# Side-chain swaps in a nanobody against a thioredoxin domain-containing protein

A tryptophan, set in a loop just ahead of a pair of closely spaced cysteines, was the most distinctive residue of the site examined here. The site belonged to a thioredoxin domain-containing protein from Alphaproteobacteria, and the binder was a nanobody (VHH). Every structure and binding outcome described below was predicted by computation, and none was measured.

Target sequence: MRFDAILHGMATIRLQSCSEAEAAVAELGFASVYEGFIARLQSLRLGKEAPRAGAQFPDLSLPDPSGRYRSIQQLQGGRPIVVSFNRGLWCPFCVHELQSWAAASPALDDVGASLVVVTGETGEGASAVQGMIGPRATLLCDVDHGAALACGLAFPVGEDVKRRYLAIGLDLAAIYGSDGGFLPIPATFVVGEDGIILYAHVDPDFRLRPEPLDIVAFLAAMG

Starting nanobody: EVQLVESGGGLVQPGGSLRLSCAASGSISSIRITAWYRQAPGKGRELVAGIDFYGIIAYADSVKGRFTISRDNAKNTLYLQMNSLRPEDTAVYYCAFAVGFSWKRESFNYWGQGTLVTVSS

Computed backbone of the complex, before any changes:
């Protein structure tokens, strides 16, 4: 793989935050909480252990919402695949990203790439995520955030933020079916047909996401 | 301390339409998800449609394109417009509200009494 072409394409992918999601966060009284939380995550340099462009992406094997185990290699089927680690429907930035992927799904299919979303949501929550992203994408359930941990994406929420979440009805333990102590850094990996990462977005500022259509354009330029 | 009252159920022929309403009263400021469930004879309750705090709408695959969920926050009322009704839509329809962000059925805290919808010729 030519690193020059990869680096050039990576420079064209925009990172954005959704204004509707920021407004929802403010309505819930979390704007200042998130500023402090993100600053803490940045000071800890979270995400530096995550796989980078040029590395082999691990072949994760996880259940879909029906409980059937699927692997990234199987879903890839010899084609490029986008792997999106998502926190679930409770996170408005994740919701915006899922909506954007759903809208971009035909264009992604046109460039010969697949989409897989990895989330800690289980049960009806996982089914709702699958319904949102549509039939062209596959949802995989990351039970106890094991795949996120293996990819260097998992971090402890901390008792202060966990308590503040509970005060607004955000019970991570109920959503994930776990103790609710961990979250993934939302991440996007573009994995080539040979299993090598072509692009990786991992940023402790969990409000920032790459634009799905820019990723589609990146894949189209690669050929 | 949330009370939910459904209305609008009844008997309708296949291909017909009904509009269900769910009037909510009580302490609703903590509600994060509002939804319609249904229970056909001999079956468990299943999610039909829901709207969350962010305005995200989810539908069961079996009703997509035929049913429309909506809400009027000023009136604290949740609606379900049911078009192109089929015999398999026959069920008791329940309004359900959750105080948390979990979409799991067991996370729904408040339920109405249910309203019967019968679709038969």

Residues were numbered sequentially along each chain, without an antibody numbering scheme. In the starting model, the tryptophan, target W90, touched both Y54 in the binder's CDR2 loop and F101 in its CDR3 loop. A script chose the swaps, and each mutant was built from and compared with the best design so far, called the template.

## S102T

The CDR3 swap S102T left predicted affinity about the same. Serine had rested against target I175, and threonine, larger by a methyl group, also reached target A174. The added contact brought no evident benefit, and the template was unchanged.

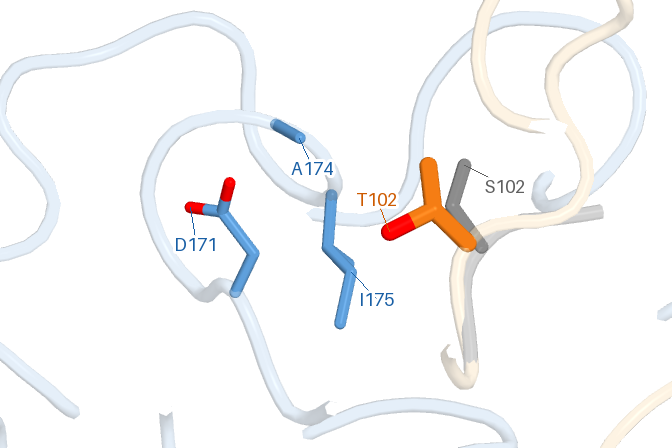
Binder swap S102T beside target D171, A174 and I175, with the old side chain in gray, the new one in orange and target residues in blue. Here and below, any dashes link polar atoms that lie close in one sampled model; the discussion ignores those that don't recur across predictions.

## F101I

With F101I in CDR3, predicted affinity decreased sharply. The phenylalanine had lain against target L28, W90, G169 and L170, and its backbone had formed a hydrogen bond with that of G169. The mutant could not be placed reliably on the target and was discarded. A smaller, branched side chain probably could not cover the surface served by the flat ring.

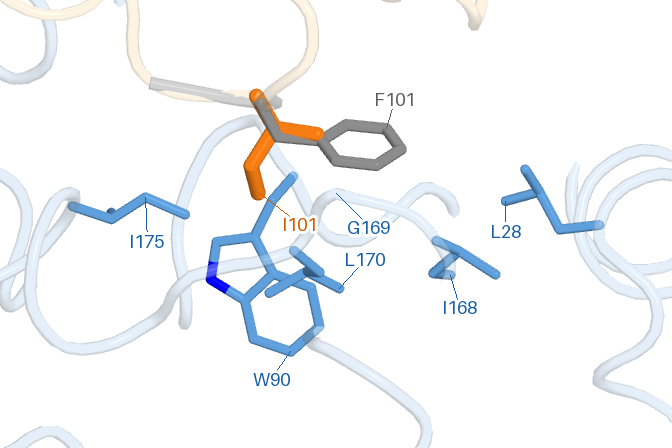
Binder swap F101I, overlaid on the template's pose, near target L28, W90, G169 and L170.

## R32Y, F53Y and Y54W

A mutant combining R32Y in CDR1 with F53Y and Y54W in CDR2 greatly underperformed the template in silico. In the template, binder R32 hydrogen-bonded to the backbone of target I168, while binder F53 touched target E27 and L28. Binder Y54 sat among target A24, L28, W90 and P92 and bonded to the W90 backbone. No dependable complex emerged for the mutant, so the loss could not be assigned to any one swap.

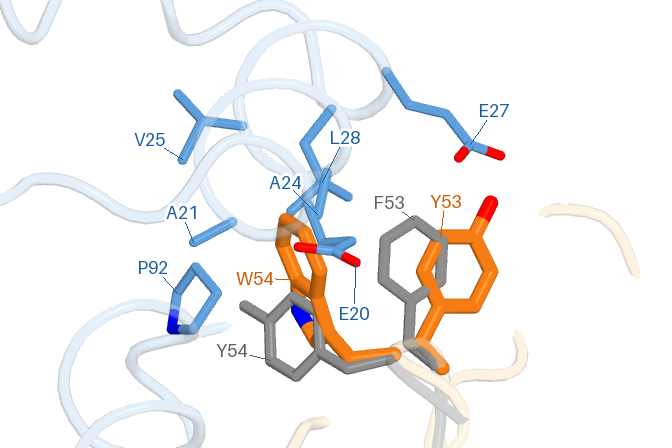
Binder swaps Y54W and F53Y, overlaid on the template's pose, near target A24, E27, L28 and P92.

## D52N

The CDR2 swap D52N increased predicted affinity. Aspartate had only grazed target L89, whereas asparagine formed a hydrogen bond to the backbone of this loop residue. The two side chains are nearly the same size, but the amide can donate a hydrogen bond and carries no charge, which plausibly suited a position next to a hydrophobic loop. This mutant became the template.

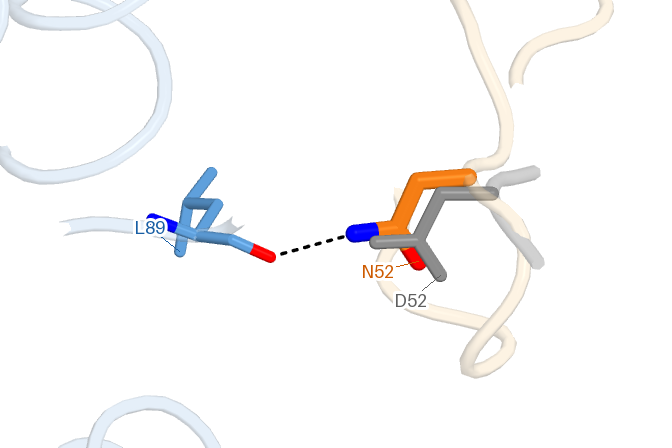
Binder swap D52N beside target L89.

## A58Y

Introducing A58Y in CDR2 was computed to be roughly neutral. Alanine had touched target A128, and tyrosine extended the contact to S127 in the same helix. Covering more surface did not in itself help, and the swap was not kept.

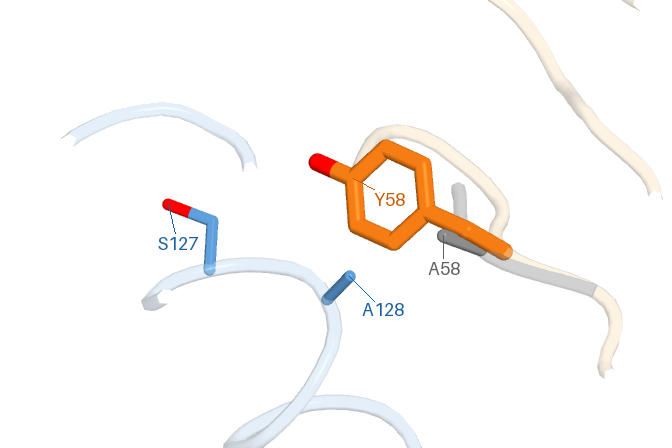
Binder swap A58Y beside target S127 and A128.

## N52R, I56L and F101A

Together, N52R and I56L in CDR2 and F101A in CDR3 were computed to be highly unfavorable. The template had used N52 to bond to target L89, I56 to cover target V95, Q99 and M132, and F101 to engage target W90, G169 and L170. The mutant's binding position was uncertain. Loss of the ring and crowding by arginine were both plausible causes, but they could not be separated from each other or from I56L.

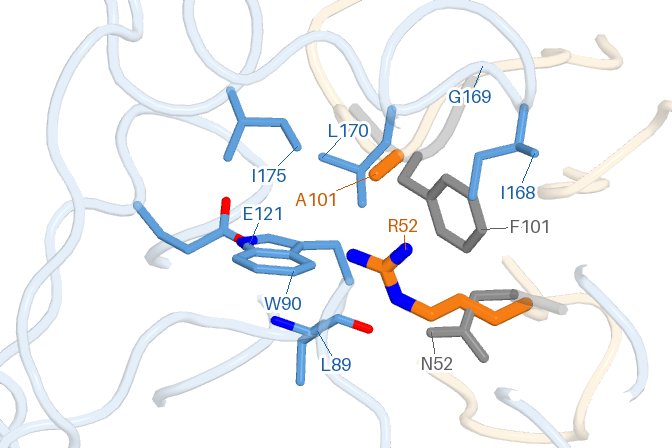
Binder swaps F101A and N52R, overlaid on the template's pose, near target L89, W90, G169 and L170.

## R32Y

On its own, the CDR1 swap R32Y caused a large decrease in predicted affinity. Arginine had bonded to the backbone of target I168, and with tyrosine no credible binding arrangement was found. Arginine is long, flexible and a good donor to backbone carbonyls, a role that a rigid phenol apparently could not fill. This swap might therefore have sufficed to cause the loss seen when it accompanied F53Y and Y54W.

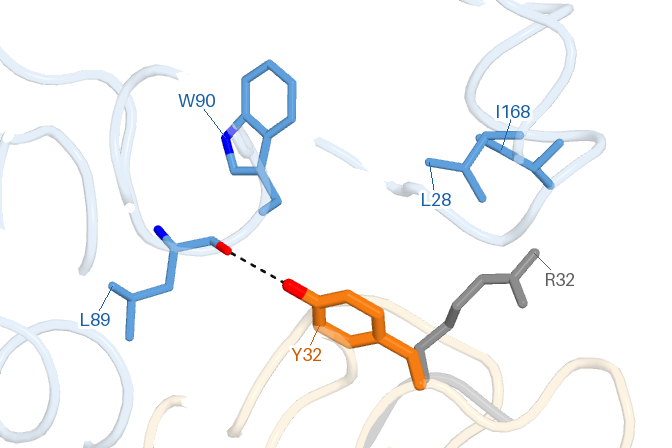
Binder swap R32Y with target L28, L89, W90 and I168.

## G100A, F101I and K104T

The CDR3 mutant carrying G100A, F101I and K104T underperformed in silico by a wide margin. Binder G100 had skimmed target G169 beside the F101 ring, while binder K104 had hydrogen-bonded to target T122 and the backbone of target A174. The new complex was too uncertain to interpret. The result agreed with that of F101I alone and revealed little about the other two swaps.

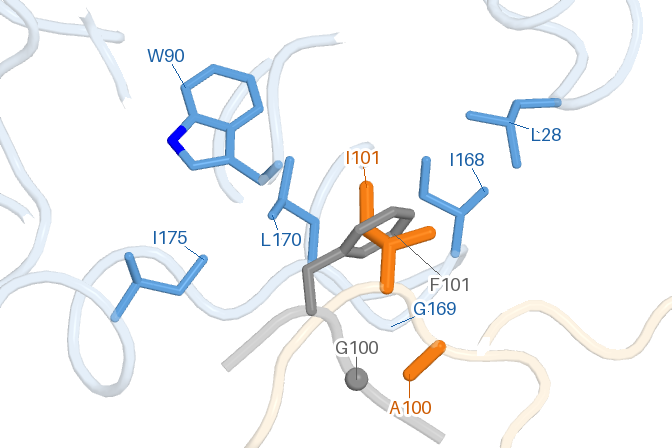
Binder swaps F101I and G100A near target W90, I168, G169 and L170.

## F53L, I56V and S102T

The mutant carrying F53L and I56V in CDR2 and S102T in CDR3 outperformed the template in silico. Binder L53 kept the contact with target L28 but gave up E27. Binder V56 stayed against target V95 and M132 and exchanged Q99 for L89. Binder T102 touched only target A174, whereas serine in this template had also reached I175. Elsewhere, binder Y54 gained target V95, binder F101 gained target I168, and binder K104 no longer lay against target T122.

The smaller CDR2 side chains may have let the nanobody settle more closely onto the hydrophobic surface, although no swap was isolated in this background. All three were carried forward.

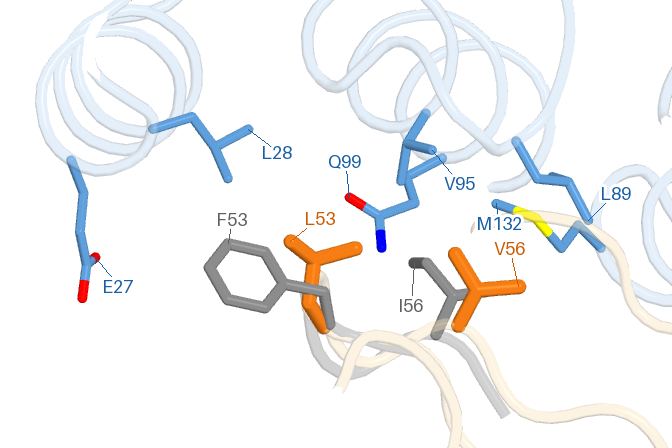
Binder swaps I56V and F53L with target E27, L28, L89, V95, Q99 and M132.

## Y54L

Predicted affinity decreased steeply with Y54L in CDR2. Tyrosine had touched target A24, W90, P92 and V95 and bonded to the W90 backbone, whereas leucine retained only P92 and V95. Hydrophobicity alone thus seemed insufficient, since leucine lacked both the reach of the ring and its hydroxyl group. The template kept Y54.

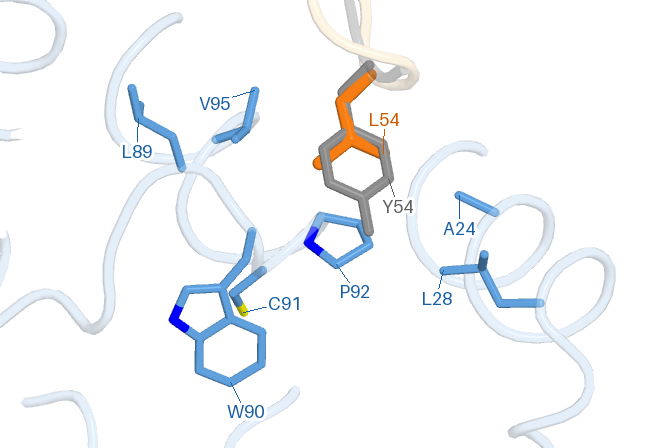
Binder swap Y54L among target A24, W90, P92 and V95.

## N52H

The CDR2 swap N52H was computed to be strongly unfavorable. Histidine still touched target L89 but did not reproduce asparagine's hydrogen bond to its backbone. The main-chain bond between binder F101 and target G169 also disappeared, suggesting that the bulkier ring had disturbed the seating of CDR3 as well.

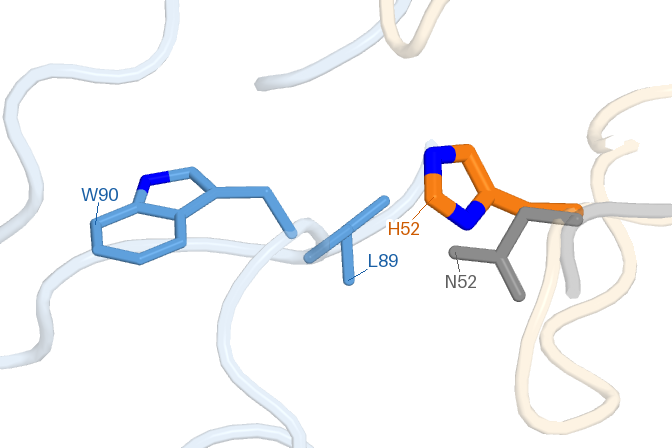
Binder swap N52H beside target L89 and W90.

## Y54D, G100T and T102A

Combining Y54D in CDR2 with G100T and T102A in CDR3 greatly decreased predicted affinity. The original residues had contacted the target around W90, at G169 and at A174, respectively, and the mutant yielded no trustworthy complex. In light of Y54L, a short, charged aspartate in the tyrosine's hydrophobic surroundings was a likely contributor, though it was not tested alone.

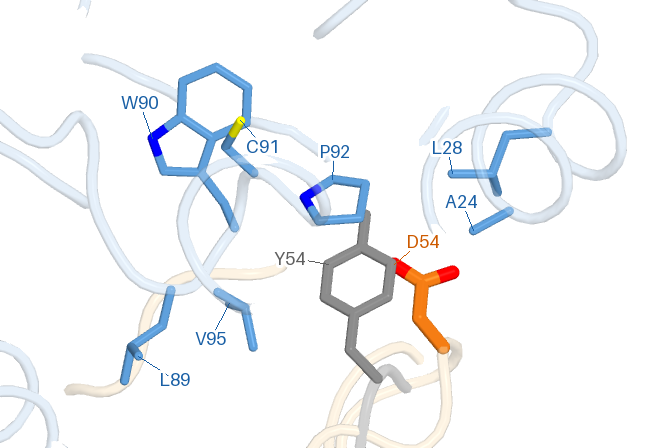
Binder swap Y54D among target A24, W90, P92 and V95.

## N52I, Y54W and G100H

With N52I and Y54W in CDR2 and G100H in CDR3, the nanobody underperformed in silico. Binder I52 touched target L89 without a hydrogen bond. Binder W54 kept the tyrosine's neighbors, added target L28 and bonded to the backbone of target L89 instead of W90, while binder H100 leaned on target G169.

Further away, binder Y37 and the backbone of binder R105 gained hydrogen bonds to target E124, as did binder K64 to the backbone of target G131. However, binder V56 lost target L89 and binder F101 lost target I168. The new bonds apparently did not compensate for the altered center of the interface, and the template stood.

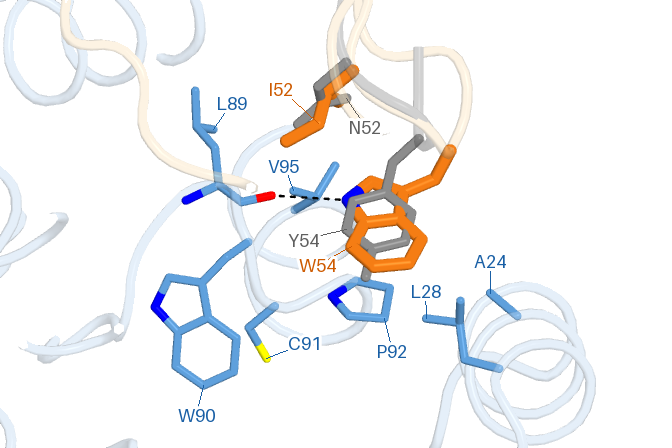
Binder swaps Y54W and N52I near target L28, L89, W90 and P92.

## F101Y

Adding a hydroxyl group through the CDR3 swap F101Y decreased predicted affinity. The ring remained against target W90, G169 and L170, but the contact with target I168 and the main-chain bond to G169 were lost. The hydroxyl may have nudged the residue out of position. The penalty was milder than that of F101I in an earlier template, consistent with a preference for an aromatic ring.

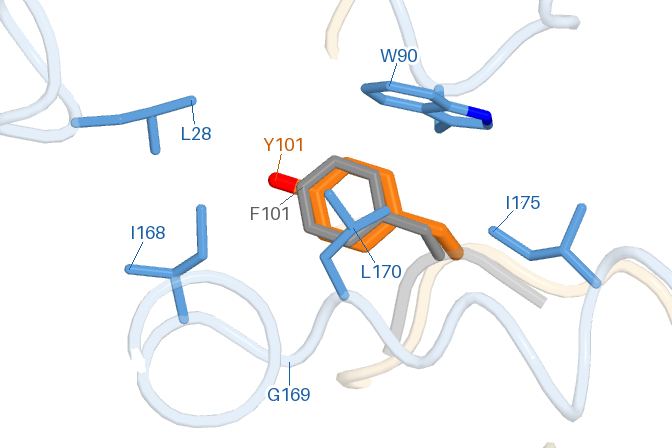
Binder swap F101Y among target W90, I168, G169 and L170.

## L53R, T102I and K104N

A large decrease in predicted affinity followed L53R in CDR2 with T102I and K104N in CDR3. Binder R53 traded the contact with target L28 for a salt bridge to E27, and binder I102 touched target I175 as well as A174. Binder N104 bonded to the backbone of target E124, whereas lysine had bonded to that of A174. Binder F101 again lost its main-chain bond to target G169. A displaced CDR3 may have outweighed the salt bridge, but the responsible swap could not be identified.

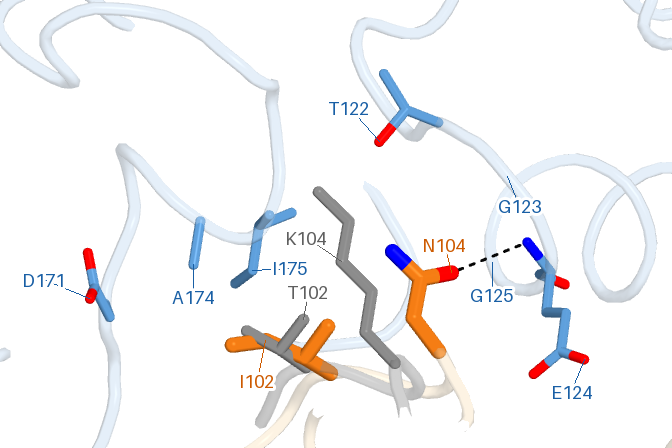
Binder swaps T102I and K104N near target T122, E124, A174 and I175.

## A58Y with L53, V56 and T102 present

In the template containing L53, V56 and T102, the CDR2 swap A58Y was computed to be favorable. Alanine had touched target A128, whereas tyrosine now lay against target E124 and S127. When the same swap had been neutral, its partners had been S127 and A128. The intervening swaps may have allowed the ring a better position along this helix, and A58Y was retained.

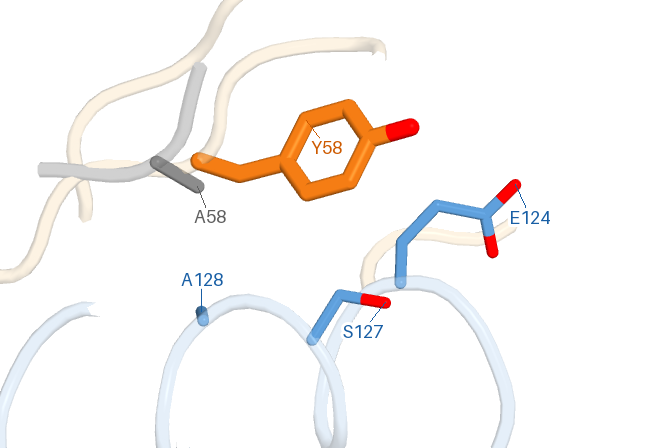
Binder swap A58Y beside target E124, S127 and A128.

## The resulting design and the preferences of the site

The best design overall carried D52N, F53L, I56V, A58Y and S102T, and it far outperformed the starting nanobody in silico. Its interface was predicted with confidence.

Final nanobody: EVQLVESGGGLVQPGGSLRLSCAASGSISSIRITAWYRQAPGKGRELVAGINLYGVIYYADSVKGRFTISRDNAKNTLYLQMNSLRPEDTAVYYCAFAVGFTWKRESFNYWGQGTLVTVSS

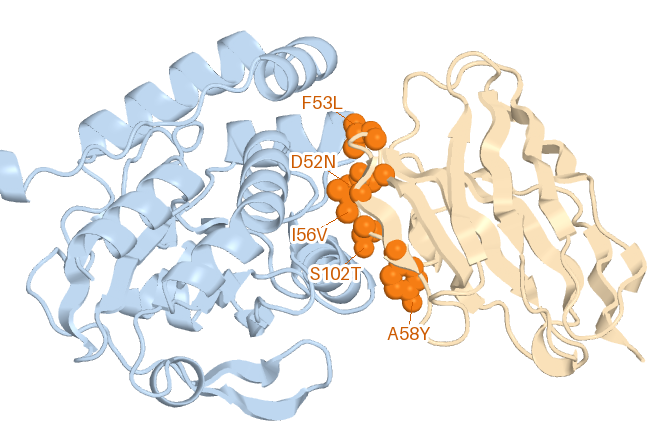
The whole final complex, with the target in pale blue, the binder in pale orange and the side chains that differ from the start as orange spheres.

The predictions favored two aromatic binder residues against target W90: a tyrosine at position 54 that bonded to its backbone, and a phenylalanine at position 101 whose main chain paired with target G169. They also favored well-fitted hydrogen-bond donors to the target backbone, namely binder R32 for target I168 and binder N52 for target L89.

Around this core, the models preferred the smaller aliphatic binder residues L53 and V56, together with T102, as a group, and Y58 once these were present. Binder W103 lay against target L89, E124 and G125, framework L47 touched target E124, and binder K104 bonded to target A174, but none was varied alone, so their requirements remained open.

The predictions disfavored aliphatic replacements for either core ring, tyrosine at binder position 32 or 101, and charge or added bulk at position 52. New contacts at the periphery did not rescue mutants that had lost hydrogen bonds to the target backbone at the center of the site.